# Reading a nanobody interface on a bacterial YdhG-like protein

The target, a bacterial YdhG-like domain-containing protein: MTSPAHQAIIDKIDPQKRQEIQQLHDLITSIVPDWEQWETKGIMGWGRYSYQGSSKACSGEWFHIGLSANKTGLSVYIIPSDENGMLPEQAKDKLGVASIGKSCIRTKSITKLNLPELEKLLKQAKSIIDS

The starting binder, a 117-residue nanobody: QVQLQESGGGLVEAGGSLRLSCLGSGLISRFNSVGWFRQAPGKEREFVASINIDTGTTNYADSVKGRFTISRDNAKNTVYLQMSSLKPEDTAVYYCAGFQGPFDEVWGQGTQVTVSS

Computed backbone of the complex, before any changes:
């Protein structure tokens, strides 16, 4: 189910990207149906937690999984880490045609992603947080 | 990808004032917060002041409370540090930094502030 906050973002996304964003949104929501859907900085978030960095300047609220789009592509954010580090980095060579940051998977189209591998990472993130 | 650039540093006599500026190459509203930090020679970089970009809430290190004021001007895409009652101990390179979430940090190159006695 898509929250009003997420629907408002989806409605503003370029029509050519909207179907792909909806497909990713459905995938994420099916994996974490009980996680809060909210928005920050134009990113659709699942889960909400408070963080504190090394300084009081680095505090706030953030999501565990995020999804956004712009004119050049799509971004999936996966924040939880395991003992080996950030999940997107560990799957760098398995995710298809994507630019992989520490917690961010960027691609021009979902047709270029290895969706089974992405689903595995999302389920791994759920397991880390819900355990 | 926002880059940050500090300006306004220089030489000033004790008791004087300076205003530092931190200009973003893109919208600073993408950050949760922006802060000022400083590093004196031979010392670790330390927190000076911060502002939450959304709420305007500010924080200050104890050593600068009552003397420094952080502010923002969204129309100019700039964060300011107004420094007054400057002391020789305030001598440092001052850095602006923007923070988005728990992991994303963007730092400027720094501007030198030198307070003469």

The site combines target strand residues, including Tyr51, Ser59 and Trp62, with loop residues such as Lys41, Ala57, Cys58 and Ile79. At the start, the binder's CDR1 and CDR2 loops engage Lys41, its framework rests against Ser55 and Ala57, and CDR3 lies over the aromatic rings. Numbering runs sequentially along each chain.

Every structure and binding effect here is computed, not measured. Edits always refer to the binder, and each variant is compared with the parent sequence, the best design up to that point.

## The three binding loops

Q: Do p.Arg30Leu, p.Ser33Trp, p.Thr55Asp and p.Gln100Phe together improve complementarity with the target?

A: Yes, predicted binding improves, and this variant becomes the parent sequence. In CDR1, Ser33 hydrogen-bonds to the backbone of target Ala57, whereas Trp33 bonds to that of Ser59 and covers Cys58. In CDR3, Phe100 keeps glutamine's contact with target Trp62 and adds Ile43 and Tyr77. Positions 30 and 55 make little or no contact either way. The rings plausibly bury more surface, though the credit cannot be divided here.

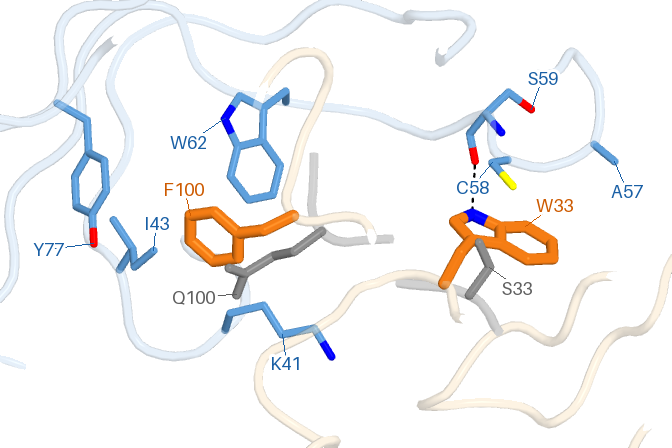
Edits p.Gln100Phe and p.Ser33Trp near target Ile43, Cys58, Ser59, Trp62 and Tyr77, with old side chains gray, new ones orange and target residues blue. Each close-up shows one of several predicted models, with close polar atoms joined by dashes; a bond that most other predictions lack is treated as absent in the text.

Q: Could p.Leu30Arg and p.Asp104Trp weaken the interaction?

A: Unlikely; the pair is predicted to strengthen it, and both carry forward. Leu30 only grazes target Lys41, while the restored arginine sits near target Arg106, an unpromising meeting of like charges. In CDR3, Asp104 brushes target Lys102 and Ser103, whereas Trp104 brushes Ala57 and Cys58. Binder Pro102 also moves from target Tyr51 and Trp62 to Ile79. These contacts do not clearly explain the gain.

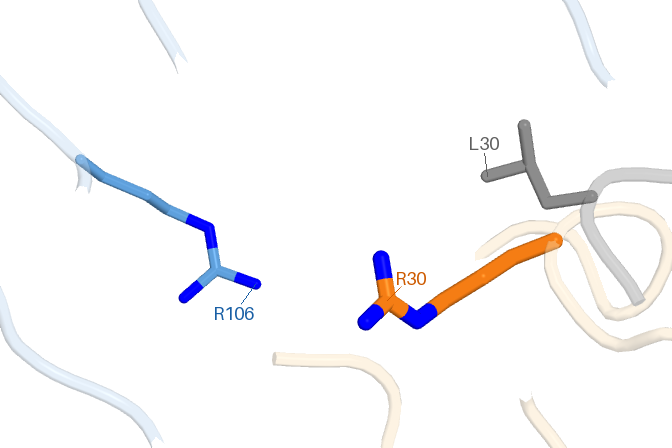
Edit p.Leu30Arg beside target Arg106.

Q: Is binding preserved with p.Arg30Asn, p.Trp33Ile, p.Pro102Asn and p.Trp104Met?

A: No, predicted binding drops sharply, and the parent sequence stays. The variant has no reliable placement, so its contacts are unknown. It sheds the charge near target Arg106, but also replaces the tryptophans by Cys58 and the proline against Ile79. No single edit can be blamed.

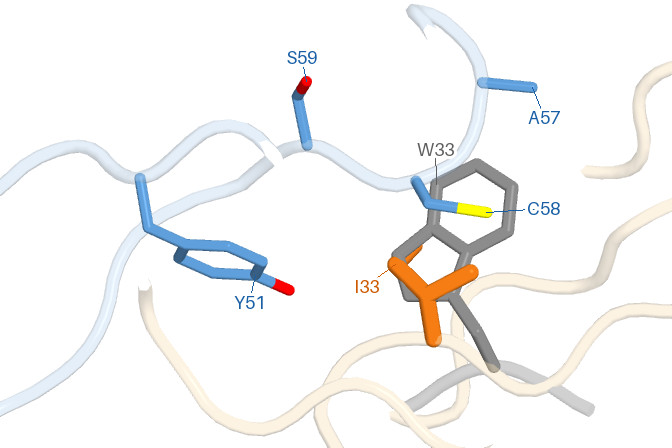
Edit p.Trp33Ile with target Tyr51, Ala57, Cys58 and Ser59.

## CDR3 and its neighbours at the aromatic patch

Q: Does p.Phe99Ser improve complementarity at the interface?

A: Yes, modelled binding improves, making this the new parent sequence. Phe99 leans on target Tyr51 and Cys58, while serine makes no lasting contact. However, binder Gly101 gains a backbone hydrogen bond to Tyr51, Pro102 returns to Tyr51 and Trp62, and Arg30 no longer sits close to target Arg106. Removing the ring seems to let CDR3 settle better, although Phe100 loses target Ile43.

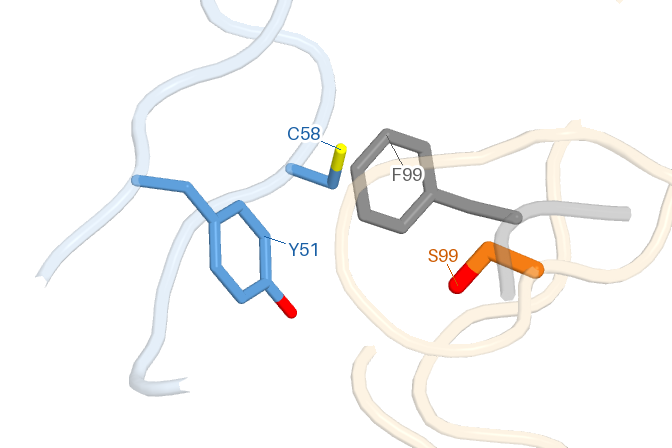
Edit p.Phe99Ser beside target Tyr51 and Cys58.

Q: Could p.Asn32Tyr, p.Asp54Ile, p.Gly101His and p.Phe103Leu weaken the interaction?

A: Yes, they are predicted to weaken it severely and are dropped. No dependable pose emerges. Isoleucine cannot make Asp54's salt bridge to target Lys41, and leucine offers Ile79 less surface than phenylalanine does. Tyr32 and His101 also add bulk near target Tyr51. Any of these could contribute.

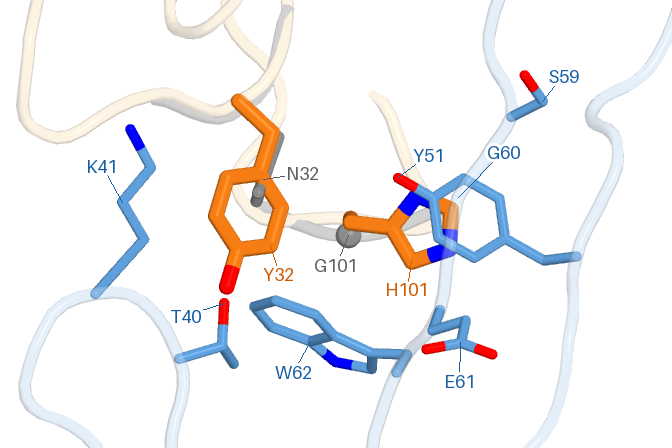
Edits p.Gly101His and p.Asn32Tyr, overlaid on the parent pose, near target Lys41, Tyr51 and Trp62.

Q: Is binding preserved in the p.Pro102Trp variant?

A: No, computed binding is greatly reduced, so proline stays. Its compact ring nestles against target Tyr51 and Trp62, a common pairing between proline and aromatic faces. With tryptophan, the complex cannot be modelled convincingly. The edit removes both that shape and proline's restraint on the backbone.

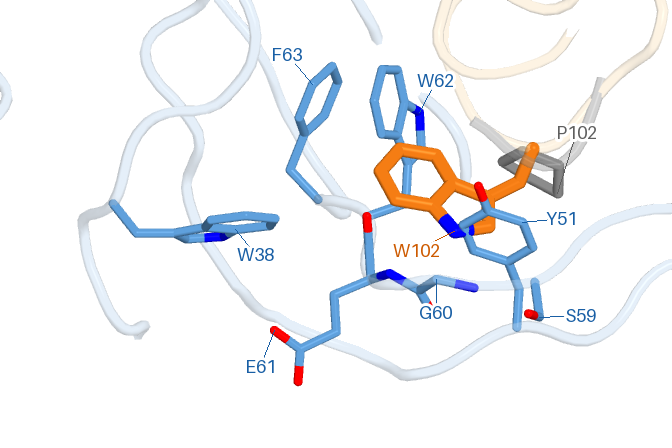
Edit p.Pro102Trp, overlaid on the parent pose, near target Tyr51, Trp62 and Phe63.

Q: Does p.Pro102Ser improve complementarity?

A: No, predicted binding worsens drastically, and the edit is discarded. Proline's contacts with target Tyr51 and Trp62 again give way to an uncertain pose. Since a small polar residue fares badly too, excess bulk alone is unlikely to explain this position's sensitivity.

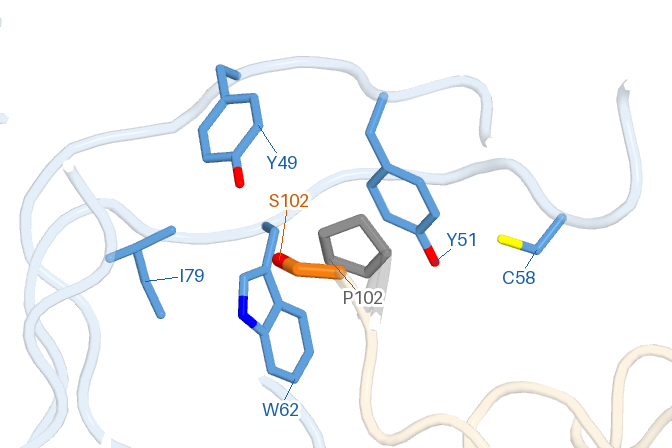
Edit p.Pro102Ser, overlaid on the parent pose, among target Tyr49, Tyr51, Trp62 and Ile79.

Q: Could p.Asn32Leu weaken the interaction?

A: Yes, the prediction is much weaker binding, so asparagine stays. In CDR1, Asn32 lightly touches target Thr40, Lys41, Tyr51 and Trp62, while leucine presses against Lys41 and Trp62. Closer contact evidently need not help. The polar amide may support the loop's shape, but the contacts do not reveal the cause.

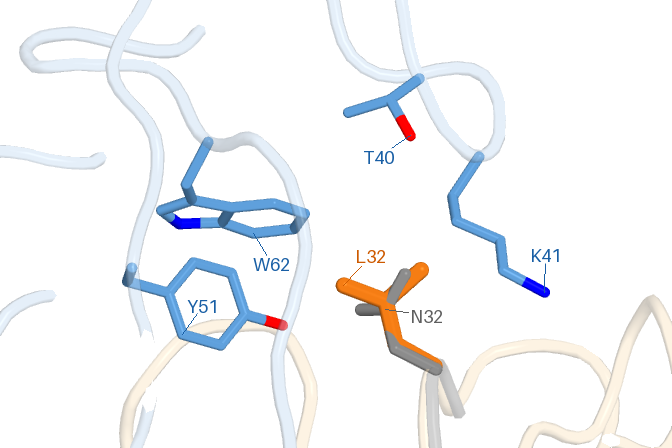
Edit p.Asn32Leu among target Thr40, Lys41, Tyr51 and Trp62.

## The Cys58 and Ile79 surfaces

Q: Is binding preserved in the p.Trp33Ser variant?

A: No, it falls steeply in the model, and tryptophan is retained. Trp33 lies against target Cys58 and Ser59 and hydrogen-bonds to the Ser59 backbone; serine scarcely reaches Cys58. This reversal isolates one of the earliest edits and suggests that the indole earns its place by combining a broad face with a hydrogen-bond donor.

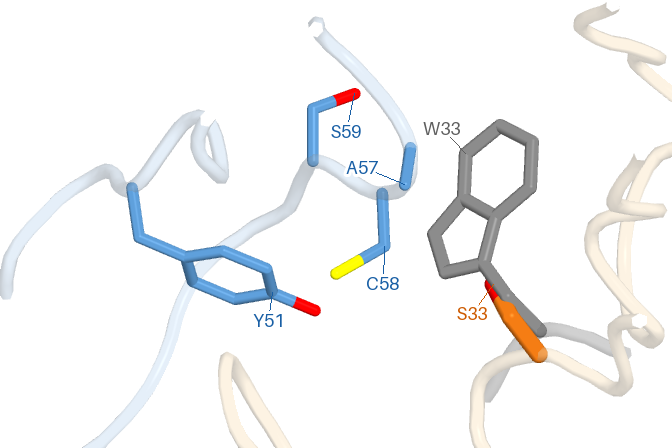
Edit p.Trp33Ser with target Tyr51, Ala57, Cys58 and Ser59.

Q: Does p.Phe103Tyr improve complementarity?

A: No, predicted binding worsens, leaving the parent sequence in place. Phe103 in CDR3 rests on target Ile79, and tyrosine keeps that contact while also reaching Met86. Its hydroxyl may be costly to bury beside these nonpolar side chains.

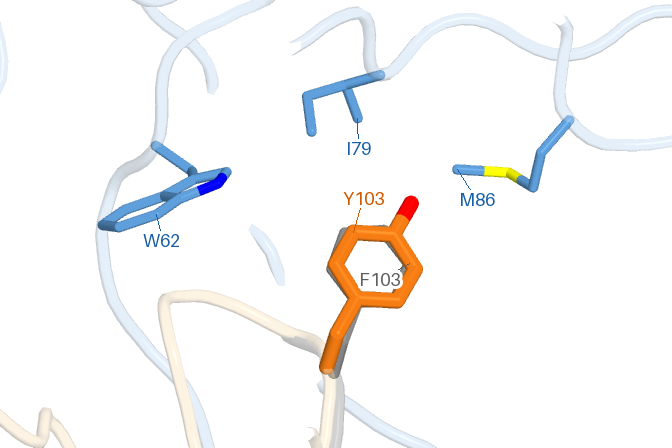
Edit p.Phe103Tyr near target Trp62, Ile79 and Met86.

## Around target Lys41

Q: Could p.Ser29Arg, p.Phe31His, p.Asp54Ile and p.Phe103Met weaken the interaction?

A: Yes, a large loss is predicted, and none is kept. In the parent sequence, the Ser29 and Phe31 backbones hydrogen-bond to target Lys41, Asp54 pairs with its charge, and Phe103 covers Ile79. The variant finds no trustworthy pose. Removing an acid while adding arginine near a lysine looks unfavorable, but these edits are not separated.

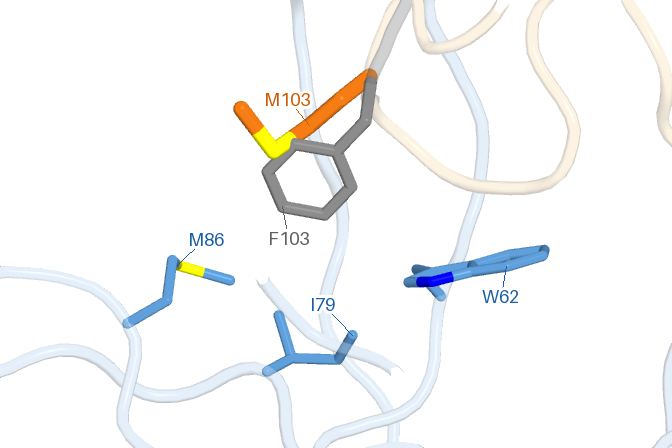
Edit p.Phe103Met, overlaid on the parent pose, near target Trp62, Ile79 and Met86.

Q: Is binding preserved in the p.Phe31Leu variant?

A: Yes, predicted binding is essentially preserved, and without a gain the parent sequence stands. Both residues hydrogen-bond to target Lys41 through their backbone, which probably explains why the aromatic ring is dispensable.

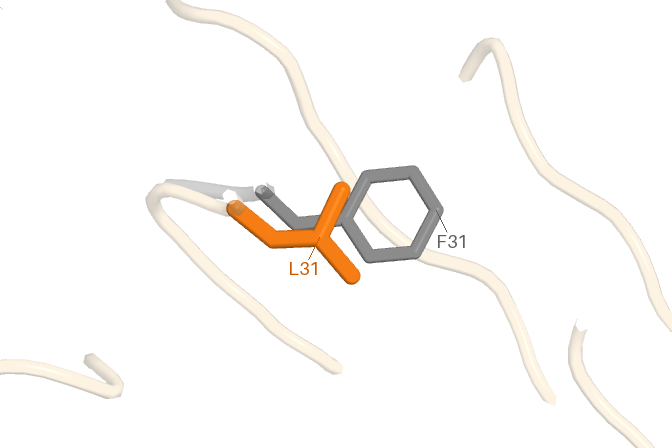
Edit p.Phe31Leu, with no target residue close enough to draw.

Q: Do p.Phe31Asn and p.Asn32Val improve complementarity?

A: No, modelled binding worsens, and the pair is set aside. Asn31 retains the backbone bond to target Lys41, while binder Ile28 takes over Ser29's bond. Val32 trades asparagine's light touch for firmer contact with target Lys41 and Trp62. This echoes leucine at 32, though the edit at 31 could share responsibility.

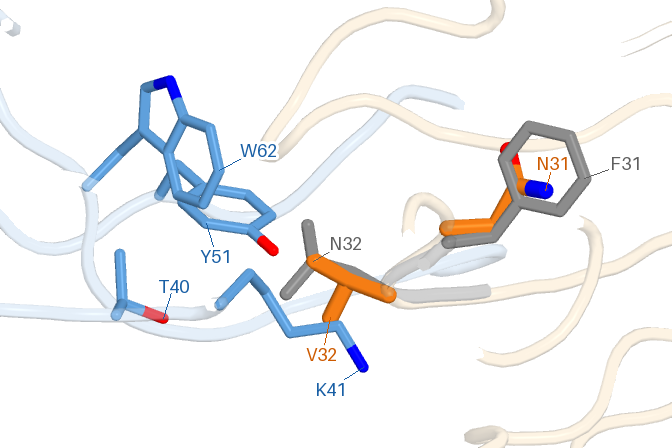
Edits p.Asn32Val and p.Phe31Asn near target Thr40, Lys41, Tyr51 and Trp62.

## The rings of CDR3

Q: Could p.Trp104Ile weaken the interaction?

A: Yes, it is expected to weaken it greatly, so tryptophan remains. In the current parent sequence, Trp104 sits firmly on target Ala57 and Cys58, whereas isoleucine holds no stable contact. The binder shifts, and its Trp33 loses target Ser59. The large ring appears to brace the whole arrangement.

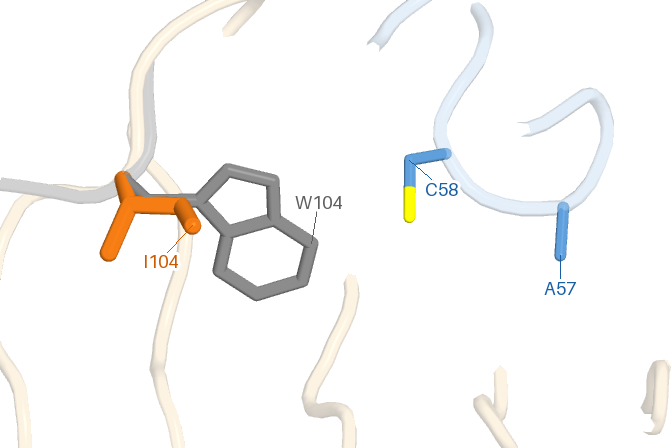
Edit p.Trp104Ile beside target Ala57 and Cys58.

Q: Is binding preserved in the p.Pro102Val variant?

A: No, predicted binding is far lower, and the edit is not adopted. Valine is nonpolar and close to proline in size, yet no credible pose replaces the fit against target Tyr51 and Trp62. Together with tryptophan and serine, this points to proline's ring shape or backbone constraint as the requirement.

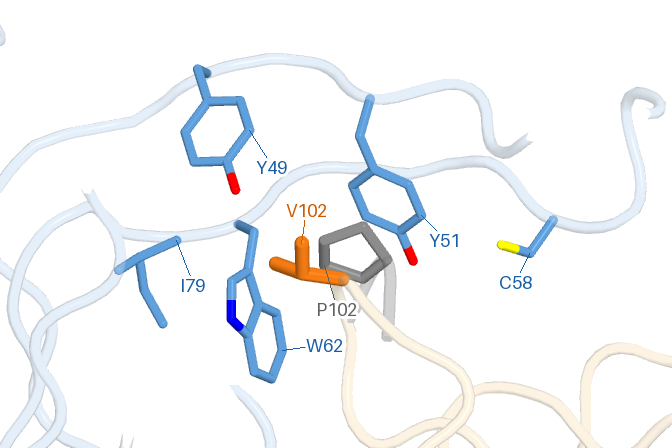
Edit p.Pro102Val, overlaid on the parent pose, among target Tyr49, Tyr51, Trp62 and Ile79.

## What this target wants

The best design overall is the variant that introduces p.Phe99Ser: QVQLQESGGGLVEAGGSLRLSCLGSGLISRFNWVGWFRQAPGKEREFVASINIDDGTTNYADSVKGRFTISRDNAKNTVYLQMSSLKPEDTAVYYCAGSFGPFWEVWGQGTQVTVSS

It also carries p.Ser33Trp, p.Thr55Asp, p.Gln100Phe and p.Asp104Trp. Its interface is modelled with confidence, and its predicted binding is far better than the starting design's.

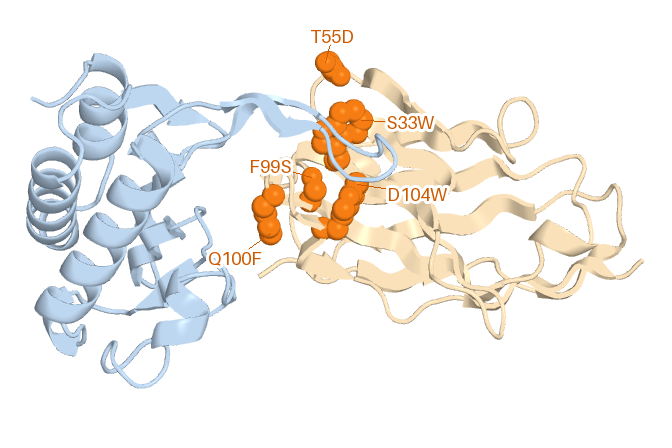
The final complex, with the target pale blue, the binder pale orange and side chains that differ from the start as orange spheres.

The predictions favor tryptophans at binder positions 33 and 104 over the target's Ala57–Ser59 stretch, proline at 102 against Tyr51 and Trp62, and phenylalanine at 103 on Ile79. A small serine at 99 appears to let binder Gly101 bond to target Tyr51. Binder Phe47 and Ser50 also engage target Ala57, though neither is varied.

Target Lys41 is held by the CDR1 backbone and by Asp54, whose acid looks worth keeping but is never tested alone. Position 31 tolerates leucine, while 32 does best as asparagine.

The models argue against replacing Pro102, shrinking either tryptophan, putting a hydrophobic side chain at 32 or adding a hydroxyl at 103. On this surface, extra contact alone is a poor guide to predicted binding.